The target is a DUF2251 domain-containing protein from the Terrabacteria group. The site on it combines strands, which carry several hydrophobic side chains, with loops rich in aspartate and glutamate.

The target's sequence is: MSHQEESFVVDSLSPDGKWLCVFEDDGETGYLYFCPMDTAGEMQGIADALWIYNQISPSIFECEKVHIIWSEDSLKAILIVDGEGWGMFDLSRRRKLSAPRIDNSIVSIPLETWNDGIQPQQGEPLNFEVTNE

The binder is a 123-residue nanobody (VHH), which starts as: EVQLVESGGGLVQPGGSLRLSCAASGFTRLIYIRGWFRQAPGQEREFVALIRIFSGRPDYSDSARGRFTISRDNAKNTVYLQMNSLKPEDTGVYFCAASTTDGLRLPEDVSYWGQGTQVTVSS

Here is the predicted structure of the unmutated complex.
């Protein structure tokens, strides 16, 4: 075998089935993707992407638990890495937010941001329109 | 039912080019990686190229690197293989492949196969 290159992928479907949130570390970078789903359950492309990191040490494979949590109303999703929020999509506020780095360490998105939504001065706008209704 | 439908195969002279397409439908599981294998008569299927659906980052076999380019159009659920500078040793049946896991370098990693399309490189 010439080489093996590991990818790390986790995903979570929104409770209403309309959106799929996917985290991928492709061996170079970590990104959180936001994908529309059709009524047949097929992914219809990638609506947005949120940079999480270019590299981390230790590797994402050394983390104990990596998963994506949705709000019950399907309007927010957050990547949780060992209990810390590393990236978040907020449809009601139409924003996305990656956790900042301080001294090469990712600093968790606070629980208040999850509960209250991403504030207007935080993060970036979504790259797609959120359809009302 | 999952369907992977290849097209674009044919007969071409050495040095020529072909573009293969693979349209997909009916996946009930999330597909992370799609790609291409090929098989010459009497040989096992060998890896040619893969693409990670989300990042778009490709990887190639040694024989394909520099000559072939894999790409995807997620809106059309289609993966392409542009093959340039074709050689007689590229002759074979090219199979579209998809994986529900993070591997696609061995036939054992493949979750779904297409039916195959013949590529013949001959003078």
């Amino acid at each position: 075998m010439s080489h093996q290159e590991e990818s790390f992928v986790v995903d979570s479907l929104s409770p209403d089935g309309k959106w799929l949130c996917v985290f991928e570390d492709d061996g170079e970078t970590g990104y959180l993707y936001f994908c529309p789903m059709d009524t047949a359950g097929e992914m219809q492309g990638i609506a947005d992407a949120l940079w999480i990191y270019n590299q981390i040490s230790p590797s994402i494979f050394e983390c104990e638990k990596v998963h994506i949590i949705w709000s019950e109303d399907s309007l927010k999703a957050i990547l949780i890495v060992d209990g810390e929020g590393w990236g978040m999509f907020d449809l009601s506020r139409r924003r996305k937010l990656s956790a900042p780095r301080i001294d090469n360490s990712i600093v968790s998105i606070p629980l208040e941001t999850w509960n209250d939504g991403i504030q207007p001065q935080q993060g970036e706008p979504l790259n797609f329109e959120v359809t009302n209704e | 039912e999952v369907q992977l439908v290849e097209s674009g195969g044919g007969l071409v002279q050495p040095g020529g080019s072909l573009r293969l397409s693979c349209a997909a439908s009916g996946f009930t599981r999330l597909i992370y990686i799609r790609g291409w294998f090929r098989q010459a008569p009497g040989q096992e299927r060998e890896f040619v190229a893969l693409i990670r659906i989300f990042s778009g980052r490709p990887d190639y076999s040694d024989s394909a690197r520099g000559r072939f380019t894999i790409s995807r159009d997620n809106a059309k659920n289609t993966v392409y293989l542009q093959m340039n500078s074709l050689k007689p040793e590229d002759t074979g049946v090219y199979f579209c492949a998809a994986s529900t896991t993070d591997g696609l370098r061995l036939p054992e990693d493949v979750s779904y196969w297409g039916q195959g399309t013949q590529v013949t490189v001959s003078s």

All structures and outcomes here come from building and evaluating computer models, and none is measured. Residues are numbered sequentially along each chain, without an antibody scheme. Each design is made from the best design so far and compared with it.

The binder's R57, in CDR2, forms a salt bridge with target E28, hydrogen-bonds to the backbone of D26 and lies against both. Is R57->L a gain or a loss for binding, in your view? A large predicted loss, so R57 stays. The variant cannot be placed reliably on the target. Leucine probably fails because it offers this acidic loop neither a positive charge nor a side-chain hydrogen bond.

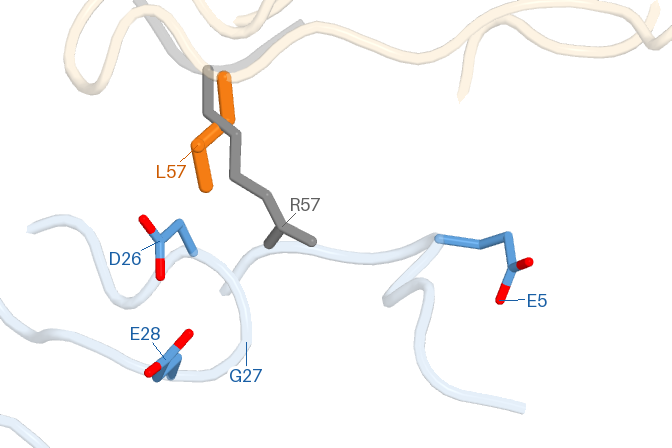
R57->L is shown near target E5, D26, G27 and E28, with the old side chain gray, the new one orange and target residues blue. Dashes in these pictures mark polar contacts in a single prediction; a bond that most other predictions lack is treated as absent in the text.

The binder's Y32, in CDR1, rests on target V9 and hydrogen-bonds to D11, while its R52, in CDR2, hydrogen-bonds to target S7 and touches D26. What verdict would you give Y32->W + R52->K? Strongly unfavourable in the prediction, and the pair is dropped. No dependable bound arrangement emerges. Tryptophan lacks tyrosine's hydroxyl and lysine lacks arginine's broad hydrogen-bonding head, so either could be responsible.

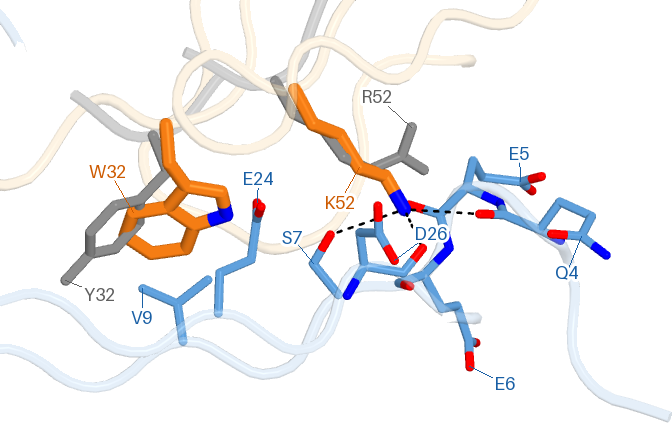
Y32->W + R52->K is shown with target residues including S7, V9, E24 and D26.

The binder's S55, in CDR2, hydrogen-bonds to target E24 and D26, and its Y32 meets target V9 and D11. Is Y32->F + S55->W going to bind worse? Yes, it is predicted to be far worse, and neither swap is kept. Its contacts are uncertain. The missing hydroxyl at 32, the bulky ring at 55 or both may be the cause.

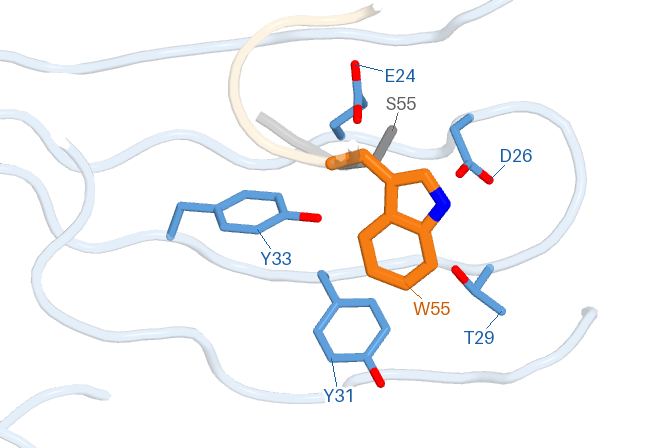
S55->W, laid onto the earlier design's pose, is shown with target E24, D26, T29, Y31 and Y33.

The binder's F54, in CDR2, nestles among target V22, Y33, C35, M43 and I46, and its R52 reaches target S7 and D26. Should R52->K + F54->R go into an affinity-maturation round? No; it severely undermines modelled binding and leaves no trustworthy placement. Putting a charge into that hydrophobic patch is likely costly, although the lysine may contribute too.

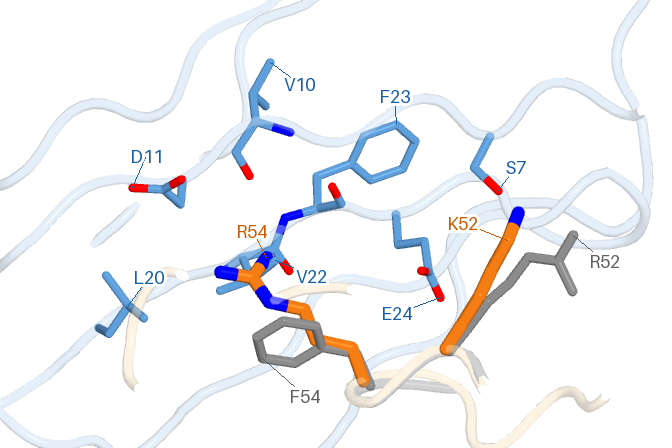
R52->K + F54->R, laid onto the earlier design's pose, is shown with target residues including S7, L20, V22 and E24.

Y32->N + S55->H replaces the binder ring that meets target V9 and D11 and the serine bonded to target E24 and D26. What is your call: keep, cut or indifferent? Cut; predicted binding worsens sharply. The model settles on no clear complex. Asparagine may be too short to do tyrosine's job and histidine too large for serine's place, but their effects cannot be separated.

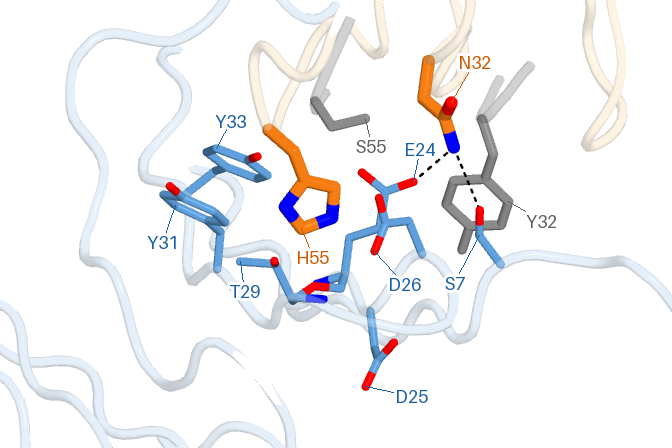
Y32->N + S55->H is shown with target residues including S7, E24, D26 and Y33.

The binder's L30, in CDR1, lies against target D11 and L20. Is L30->V harmful or helpful to the complex? Helpful, by the prediction, and this becomes the best design so far. Valine still meets L20 but no longer D11. A compact hydrophobic side chain may fit more comfortably here, though the contacts alone do not explain the gain.

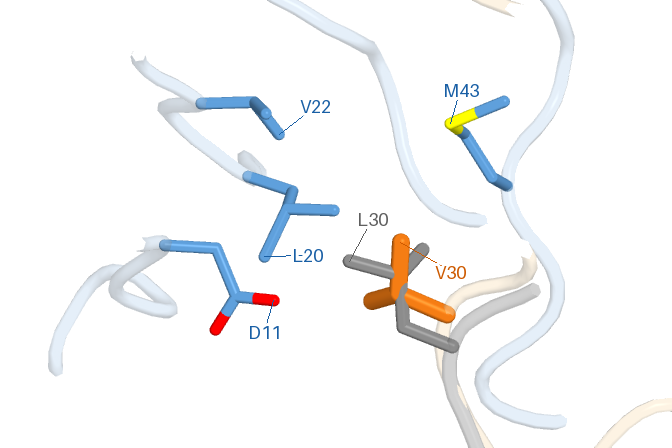
L30->V is shown with target D11, L20, V22 and M43.

In CDR1, the binder's F27 only grazes target G41 and E42, and its V30 touches target L20. Would you call F27->G + V30->Y a gain or a loss? Seemingly neither; the prediction is a wash, so F27 and V30 stay. Binder Y30 leaves L20 and just brushes D11. Meanwhile binder G27 and T28 hydrogen-bond to target E42, and binder R29 forms a salt bridge with D11. These polar gains may offset the lost hydrophobic contact.

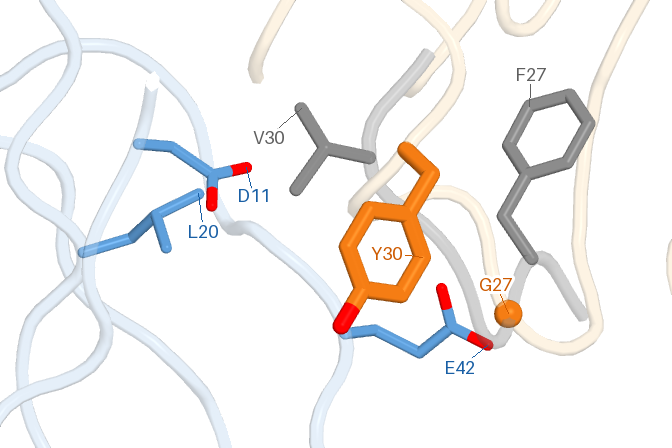
F27->G + V30->Y is shown with target D11, L20 and E42.

The binder's S55 holds target E24 through its backbone, and E24 and D26 through its hydroxyl. What is your verdict on S55->R? Unfavourable; computed binding falls steeply, and serine stays. No convincing bound structure results. Arginine's charge complements these acids, so the likely trouble is that it cannot fit where the small serine does.

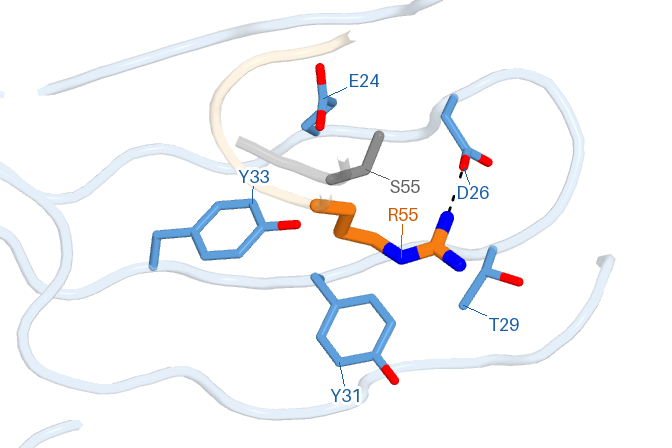
S55->R is shown with target E24, D26, T29, Y31 and Y33.

The binder's R52 hydrogen-bonds to target S7 and leans on D26. Will R52->S bind worse? Yes, it is expected to, and R52 is retained. Serine hydrogen-bonds to target E24 instead, giving up S7 and D26. Arginine's reach and positive charge probably suit this acidic surface better.

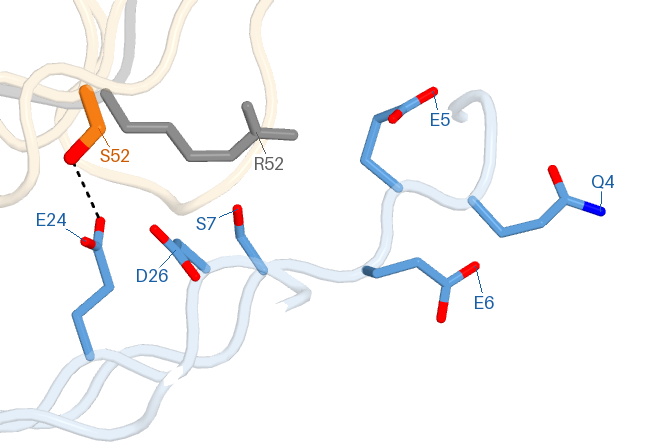
R52->S is shown with target residues including S7, E24 and D26.

S55->Q puts a longer, neutral amide in place of the binder hydroxyl that bonds to target E24 and D26. Should it go forward? No; it greatly weakens predicted binding, and the binder's position becomes uncertain. Glutamine can donate hydrogen bonds, as arginine can, which suggests that this spot also demands serine's small size.

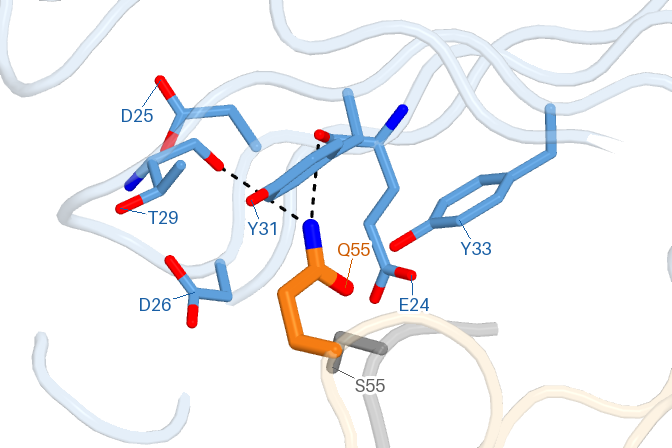
S55->Q is shown with target residues including E24, D26, Y31 and Y33.

In CDR3, the binder's D102 sits against target S7, and its G103 makes no lasting contact. Would you keep D102->I + G103->R, cut it or be indifferent? Keep; modelled binding improves, and both swaps join V30 in the best design so far. I102 touches target S7 and V9, and R103 forms a salt bridge with target E6. Binder N77 gains a hydrogen bond to target E42, while target E5 loses its contact with binder R105 and its closeness to the like-charged binder D59. A more positive loop plausibly suits the acidic target, but neither swap can take sole credit.

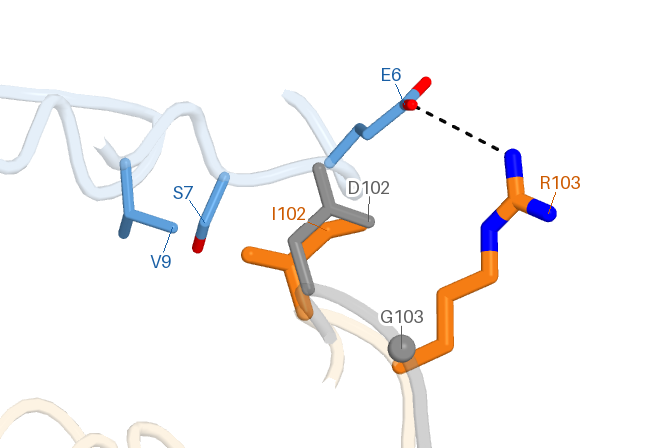
D102->I + G103->R is shown with target E6, S7 and V9.

The binder's G26, in CDR1, hardly reaches target E42, and its R103 pairs with target E6. Is G26->Y + R103->L harmful or helpful? Harmful in the model, so it is set aside. Y26 makes a backbone hydrogen bond to E42, and L103 still touches E6 but has no charge to pair with it. The lost salt bridge is a likely cause, though the tyrosine may share the blame.

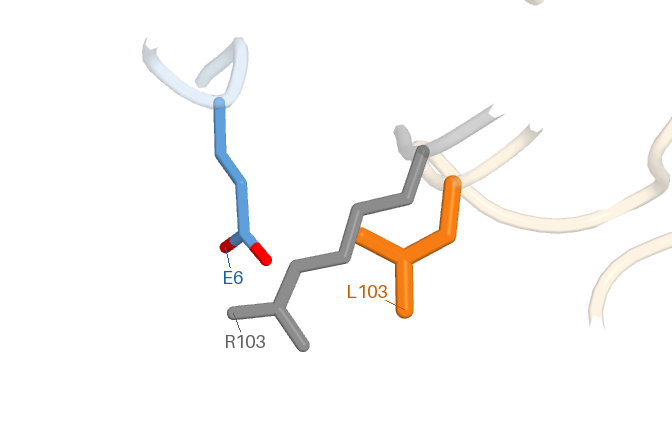
R103->L is shown with target E6.

The binder's Y32 engages target V9 and D11, while its D59, in CDR2, now only skims target H3. Is Y32->M + D59->N a gain or a loss? A heavy predicted loss, and neither swap is carried on. No reliable complex forms in the model. Methionine has neither ring nor hydroxyl, which makes position 32 the likelier culprit without proving it.

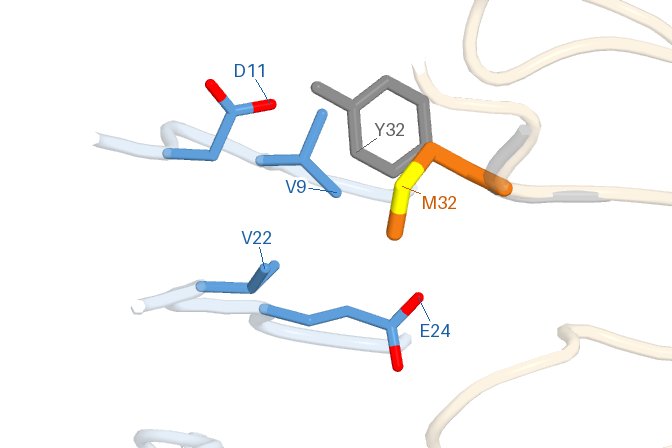
Y32->M, laid onto the earlier design's pose, is shown with target V9, D11, V22 and E24.

The binder's I53, in CDR2, lightly touches target M43 and I46, and its I102 rests on target S7 and V9. What verdict does I53->W + I102->G deserve? Favourable; computed binding goes up, making this the best design so far. W53 remains at the fringe of M43 and I46, while G102 forms a backbone-to-backbone hydrogen bond with S7. Binder V30 gains contact with target D11 and binder Y32 with target V22, although binder N77 loses its bond to E42. Glycine may let the loop settle closer, but tryptophan's share is unknown.

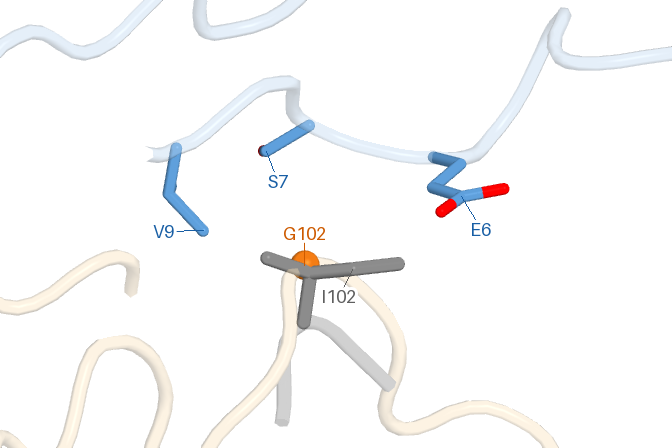
I102->G is shown with target E6, S7 and V9.

The binder's G102 bonds to the backbone of target S7. Is G102->T going to bind worse? No, about equally in the prediction, so glycine stays. Threonine lies against S7 and V9 in place of that bond. Binder N74 picks up target I46, while binder Y32 and R103 lose their packing against target V22 and E6, respectively. The gains and losses appear to balance.

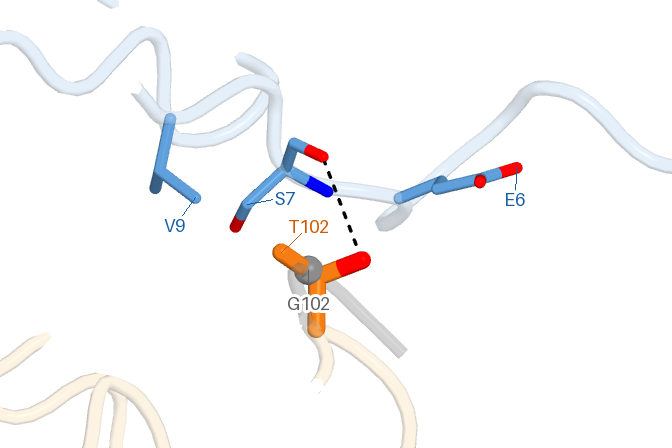
G102->T is shown with target E6, S7 and V9.

The binder's Y32 now touches target V9 and V22 and hydrogen-bonds to D11. Should Y32->W, on its own, go into affinity maturation? No; predicted binding is far weaker. Tryptophan spreads over target V9, V10, D11 and V22 but makes no hydrogen bond to D11. Broader contact apparently cannot replace that bond.

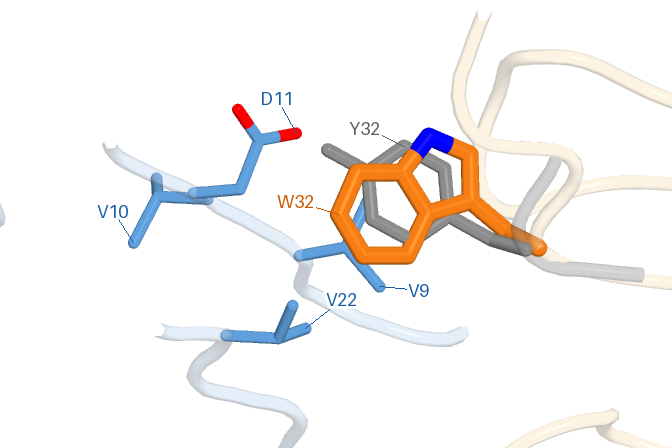
Y32->W is shown with target V9, V10, D11 and V22.

Y32->F + G102->L alters the binder tyrosine that meets target V9, V22 and D11, along with the glycine bonded to target S7. Keep, cut or indifferent? Cut; modelled binding worsens greatly. Each new residue touches only V9, and the hydrogen bonds to D11 and S7 disappear. Binder V30 also stops resting on target D11, and binder R103 on target E6. The result fits a need for tyrosine's hydroxyl, though leucine may add to the damage.

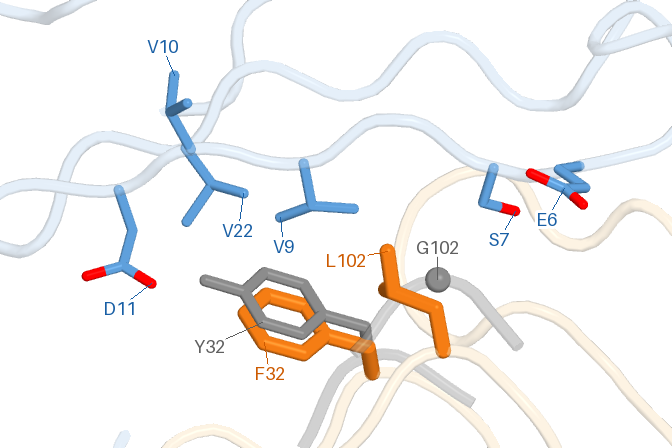
Y32->F + G102->L is shown with target E6, S7, V9, V10, D11 and V22.

The best design overall carries L30->V + I53->W + D102->G + G103->R. Its interface is modelled with confidence, and it is predicted to bind far better than the start.

Its sequence is: EVQLVESGGGLVQPGGSLRLSCAASGFTRVIYIRGWFRQAPGQEREFVALIRWFSGRPDYSDSARGRFTISRDNAKNTVYLQMNSLKPEDTGVYFCAASTTGRLRLPEDVSYWGQGTQVTVSS

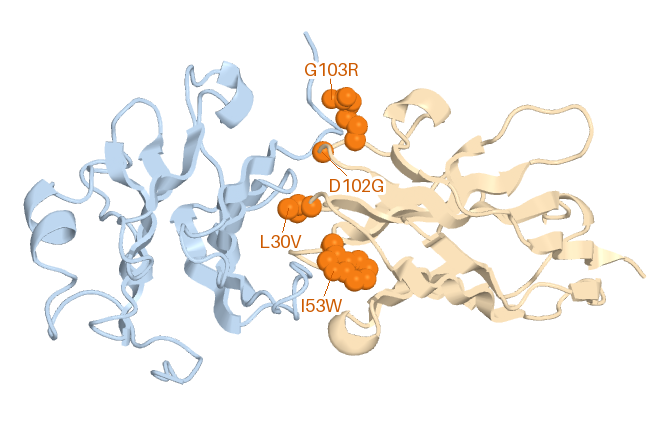
The whole final complex is shown with the target pale blue, the binder pale orange and the side chains that differ from the start as orange spheres.

The predictions favor a binder that covers this target's hydrophobic patches and meets the surrounding acids with hydrogen bonds and positive charge. In CDR1, that means a tyrosine at 32, with its ring on target V9 and V22 and its hydroxyl at D11, and a compact valine at 30 beside target L20. In CDR2, it means a small serine at 55 for target E24 and D26, and arginines at 52 and 57 for target S7, D26 and E28. Binder F54 fills the patch around target V22, Y33 and M43, although its only replacement comes paired with another swap.

In CDR3, the predictions favor an arginine at 103 facing target E6, and accept glycine or threonine about equally at 102. The support for R103, like that for W53, rests on paired swaps. What they suggest avoiding is a larger side chain at 55, any substitute for tyrosine at 32 (even an aromatic one), a charge at 54, and the removal of arginines that face the acidic loops.